Designing a minibinder against an HPr family phosphocarrier protein

The target is an HPr family phosphocarrier protein from Ruminococcus sp.

Target sequence: MVSKKVTLVNAQGFHMRPADDFVNAVKKFPCKVTMMHNGKSVNLMNKMFIIASAIKCGQEVEIICDGPEEEAALAELTGMIENGFGE

Starting binder: QLPPFSDEDIEELLRDALKFIDDGAREDEDAELAIRFVRRLFREYVFSRRQARLFRRIIRKYRRARRR

Backbone model:
Amino acid sequence: MVSKKVTLVNAQGFHMRPADDFVNAVKKFPCKVTMMHNGKSVNLMNKMFIIASAIKCGQEVEIICDGPEEEAALAELTGMIENGFGE
Amino acid sequence: QLPPFSDEDIEELLRDALKFIDDGAREDEDAELAIRFVRRLFREYVFSRRQARLFRRIIRKYRRARRR
Repeated sequence: MVSKKVTLVNAQGFHMRPADDFVNAVKKFPCKVTMMHNGKSVNLMNKMFIIASAIKCGQEVEIICDGPEEEAALAELTGMIENGFGE
Repeated sequence: QLPPFSDEDIEELLRDALKFIDDGAREDEDAELAIRFVRRLFREYVFSRRQARLFRRIIRKYRRARRR
């Protein structure tokens, strides 16, 4: 199990495109992925649940990966957030 | 507060939620999460006529599924 706390840097936060991209990236990995925001887990099944969490620029999330490819998953998923989803 | 959405974004979210309900979100918990989200959109944004029709359709389908 590996984890990292990262801060959103893109101006609109976890809006439509970032949420969709993130969910699709999670699906690529065989490990269990958990995202924590303000002490609560965020449902990663569909982008609407990430959007519902209203995670804004400057806010912190914790990404937790547990299982096969956990290190690759953590690197890619936190990298997406740290790069501001290319925005 | 939800992030800013265009009218096109709101319509996409409503169509995604409708599809989610139609595709048989059979677990009450998942369907409830989706319904809470669309109700939140309705509270926080002014819906166009099309968006209001989509919203009402989602609520009706959810209610029918619950009566089983």

Every structure and outcome here comes from a prediction model, not from an assay.

1. The D16Y mutant ranks far lower than the starting binder, which remains the parent sequence. D16, in the binder's first helix, forms a salt bridge with target K47, and with tyrosine there the model cannot place the binder reliably. A bulky, neutral ring is probably a poor substitute for a carboxylate facing a lysine.

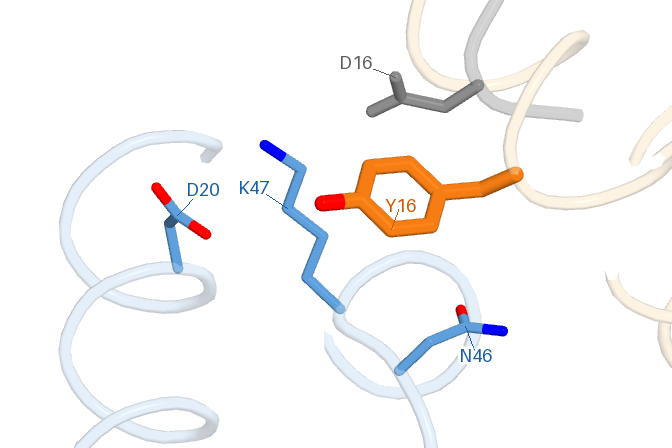
D16Y near target D20, N46 and K47, with the old side chain in gray, the new one in orange and the target's residues in blue. Each close-up shows one of several predicted models, with close polar atoms joined by dashes; a bond that most other predictions lack is treated as absent in the text.

2. A52H leaves the ranking about level and is not kept. Binder position 52 lies in the third helix, where neither alanine nor histidine makes steady contact with the target.

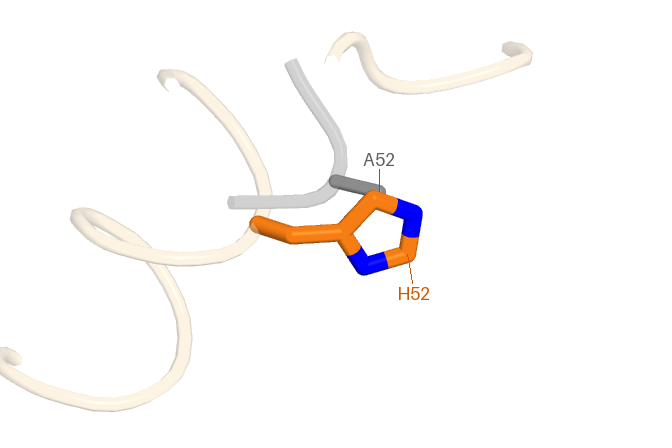
A52H, with no target residue close enough to be drawn.

3. With A34F, the binder is less likely to bind, by the model. A34, in the second helix, rests against target M48, and the mutant has no dependable predicted pose. A space that suits a methyl group may be too tight for a phenyl ring.

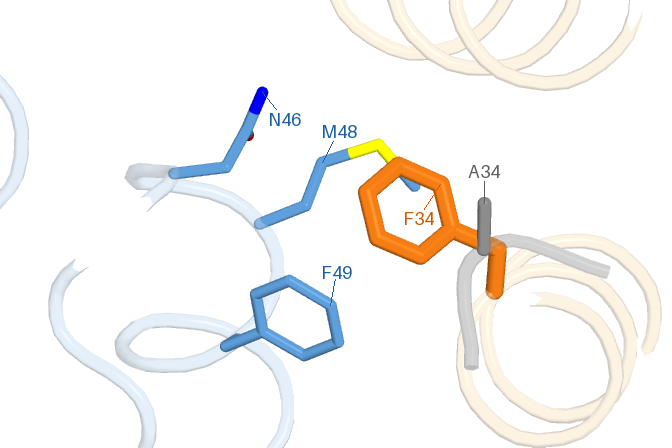
A34F beside target N46, M48 and F49.

4. The F37I mutant ranks lower. From the second helix, binder F37 reaches target M48, I51 and A52, whereas isoleucine leaves the binding pose uncertain. Both side chains are hydrophobic, so the broad, flat ring probably covers this patch in a way that a shorter, branched group cannot.

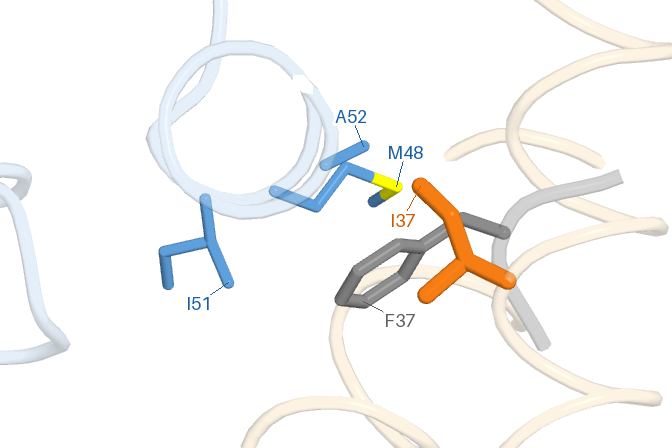
F37I beside target M48, I51 and A52.

5. E12A makes binding less likely, by the model. In the first helix, binder E12 lies against target M16 and forms a second salt bridge to target K47. Alanine loses the bridge and only grazes M16, and binder F5 also loses its contact with that methionine. Glutamate seems to contribute both its charge and its length.

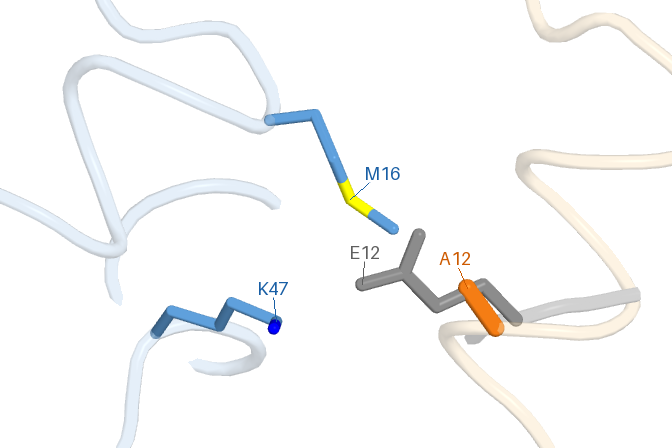
E12A beside target M16 and K47.

6. The K19S mutant ranks far higher and becomes the parent sequence. Neither lysine nor serine at this first-helix position touches the target steadily, although the neighbouring binder F20 gains a contact with target N46. Removing a positive charge near the acidic D16 might help it pair with target K47, but the contacts alone do not explain so large a gain.

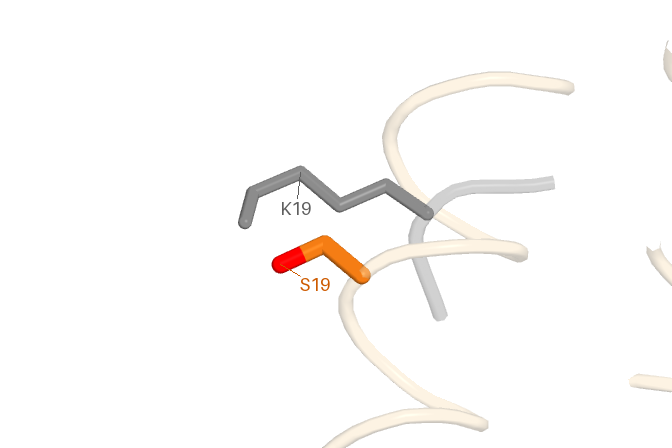
K19S, with no target residue near enough to show.

7. R26F leaves the binder far less likely to bind, by the model. R26, in the loop between the binder's first two helices, leans on target M45, and the mutant yields no trustworthy pose. Phenylalanine often packs well against methionine, but this loop may not accommodate a rigid aromatic ring.

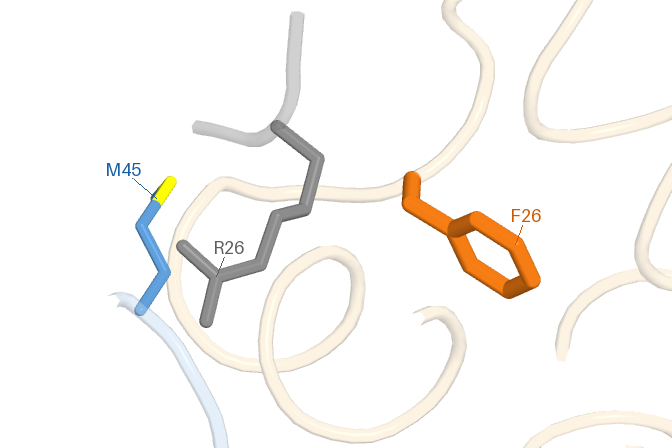
R26F, laid onto the earlier design's pose, beside target M45.

8. Together, E29R and L33E rank higher, and both enter the parent sequence. They lie in the second helix, where position 29 has no steady target contact before or after. Binder L33 touches target N43 and F49; glutamate keeps both contacts and adds a hydrogen bond to N43. Its methylene groups can lie against the ring while its carboxylate meets the amide. This is a plausible source of the gain, but the paired substitutions cannot be credited separately.

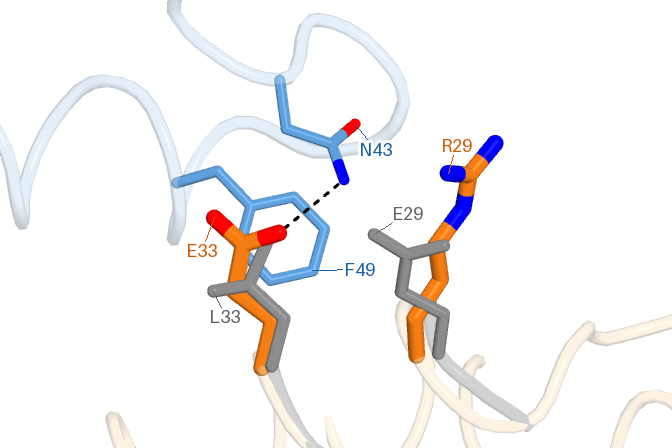
L33E and E29R, shown with target N43 and F49.

9. The model ranks F20H far lower. Binder F20, in the first helix, spans target M45, N46, M48 and F49. Histidine keeps only N46 and M48; elsewhere, binder R26 loses M45 while binder D16 gains N46. The smaller, more polar ring appears to cover this largely hydrophobic surface poorly.

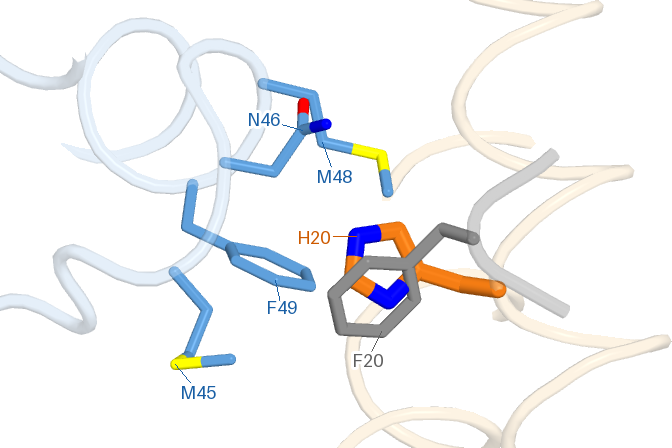
F20H among target M45, N46, M48 and F49.

10. E33Y also ranks far below the parent sequence. Tyrosine still touches target F49 but gives up both the packing and the hydrogen bond with target N43. Binder F20 loses target N46, and binder D30 loses target M45. Leucine and glutamate both reach N43, so the ring's bulk may be unsettling this edge of the interface.

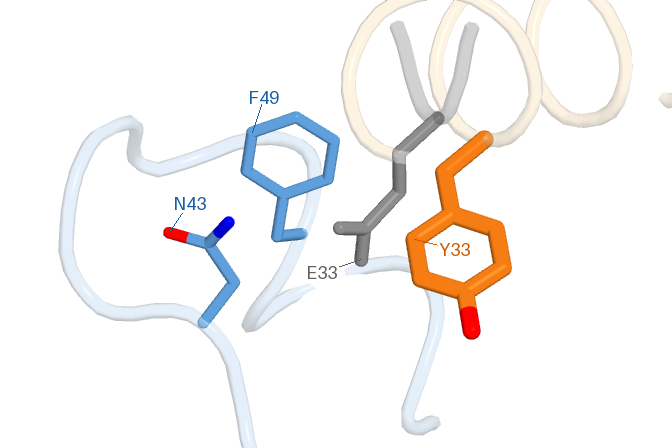
E33Y beside target N43 and F49.

11. The L13A mutant is far less likely to bind, by the model. Binder L13 projects from the first helix onto target M16 and M48, and with alanine no convincing pose emerges. Shortening the side chain probably leaves a hollow between the two methionines.

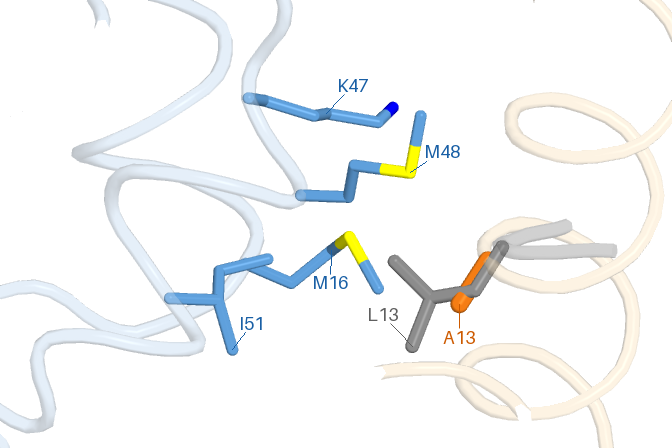
L13A with target M16, K47, M48 and I51.

12. F5L ranks higher and is carried into the parent sequence. In the binder's N-terminal loop, F5 contacts target M16 and I51, while leucine contacts only M16. However, binder P3 and L13 now reach target I51, and binder L2 reaches target A52. The smaller hydrophobic side chain seems to let its neighbours settle closer, so one residue can lose a contact while the interface improves.

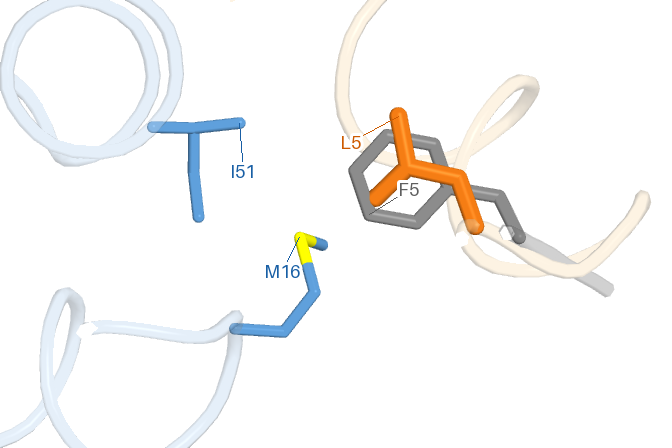
F5L beside target M16 and I51.

13. With L5E, the ranking falls far lower. Glutamate still touches target M16, but binder L2 loses target A52, and binder Q1 loses a backbone hydrogen bond to target K56. Phenylalanine and leucine both outperform glutamate here, which suggests that a charge is costly beside this nonpolar patch.

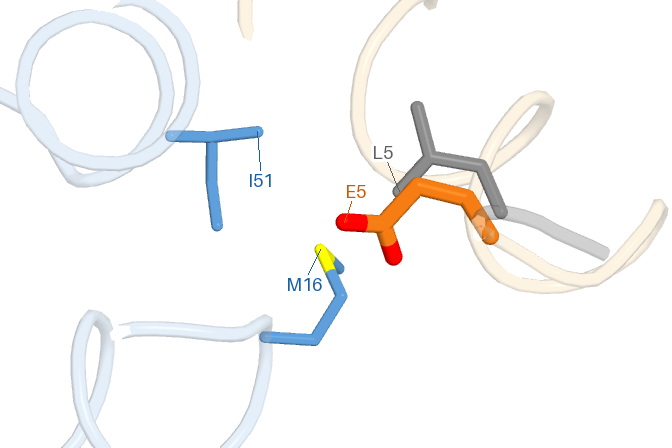
L5E beside target M16 and I51.

14. The double mutant R26V and E27S ranks about the same as the parent sequence and is set aside. Both positions lie in the binder loop after the first helix. Valine gives up the arginine's contact with target M45, and position 27 has no steady contact either way. Unless E27S compensates, that contact is dispensable, and the earlier R26F result more likely reflects the added ring than the missing arginine.

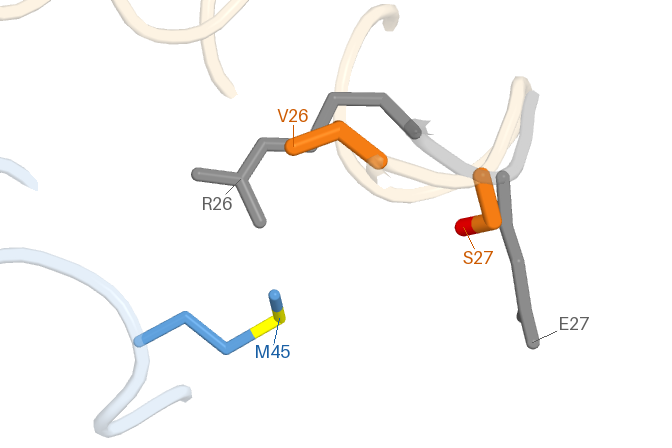
R26V and E27S, shown with target M45.

15. E32D is about as likely to bind as the parent sequence, by the model, and is not retained. Neither acid at this second-helix position contacts the target steadily. Elsewhere, binder E12 comes close to the like-charged target D20, and binder Q1 loses its hydrogen bond to target K56, with no evident net cost.

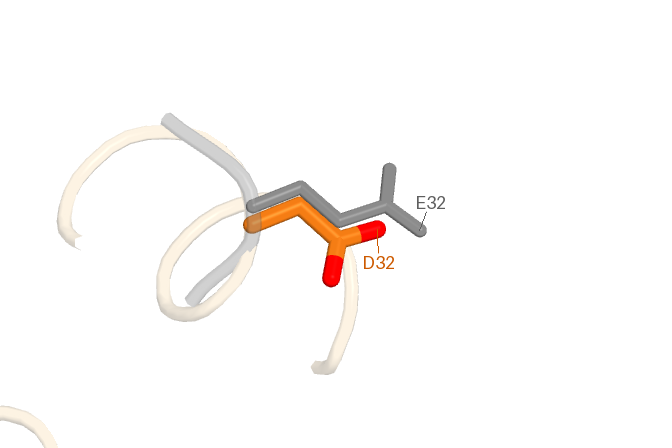
E32D, with no target residue in drawing range.

16. E8D hardly moves the ranking, so the parent sequence stays as it is. This first-helix position makes no steady target contact with either side chain. The bond between binder Q1 and target K56 disappears again, which suggests that it matters little and that its loss is not the main problem with L5E.

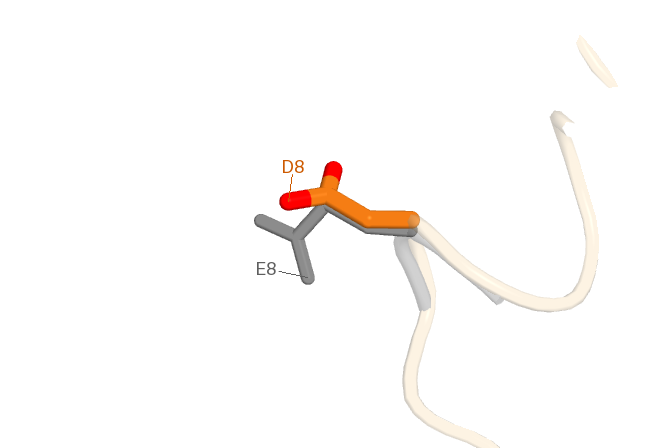
E8D, with no target residue close enough to appear.

17. L13A, now made in the parent sequence that carries F5L, again ranks far lower. Here binder L13 contacts target M16, K47, M48 and I51. Alanine keeps only a faint contact with M16, and binder L5 loses that methionine too. The same result in two backgrounds supports a role for L13 as a central hydrophobic anchor.

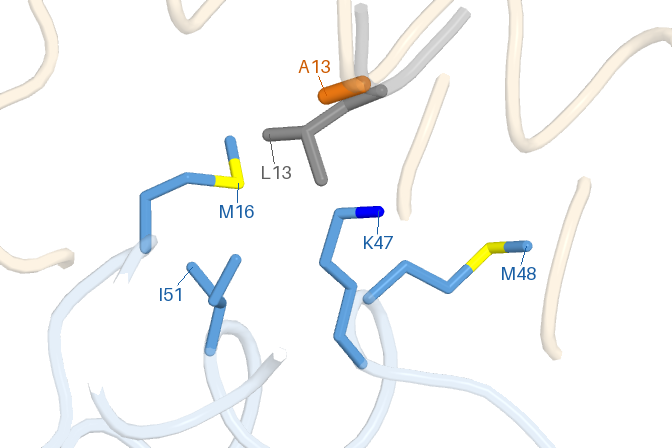
L13A in the later parent sequence, with target M16, K47, M48 and I51.

The best design overall carries F5L, K19S, E29R and L33E. It ranks far higher than the starting binder, and its interface is predicted with confidence.

Final binder: QLPPLSDEDIEELLRDALSFIDDGAREDRDAEEAIRFVRRLFREYVFSRRQARLFRRIIRKYRRARRR

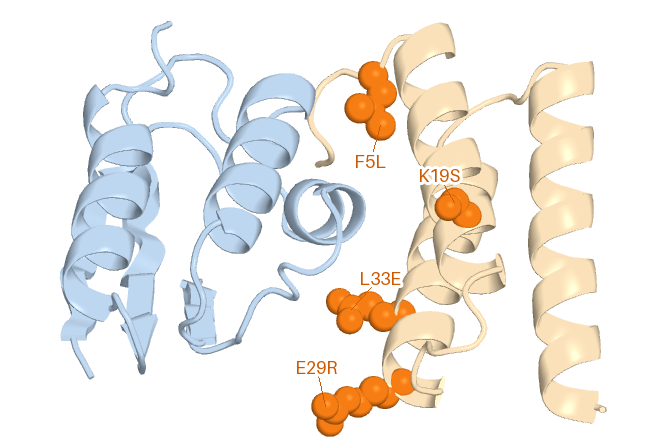
The whole final complex, with the target in pale blue, the binder in pale orange and the side chains that differ from the start as orange spheres.

The predictions favor a binder that covers the target's hydrophobic M16, M45, M48, F49, I51 and A52 with closely fitted side chains. These are leucine at binder position 13, phenylalanine at 20 and 37, a small residue such as alanine at 34, and leucine in preference to phenylalanine at 5. Around this core, they favor acidic binder residues at 12 and 16 to pair with target K47. Glutamate at binder position 33 suits target N43 and F49, though its advantage over leucine is seen only alongside E29R. Serine is strongly preferred to lysine at binder position 19, for reasons that remain unclear.

On the binder, the predictions argue against aromatic replacements at 16, 26, 33 and 34, a negative charge at 5, and smaller or more polar side chains at 13, 20 and 37. Binder positions 8, 27, 32 and 52 make no steady contact with the target and tolerate the substitutions tried.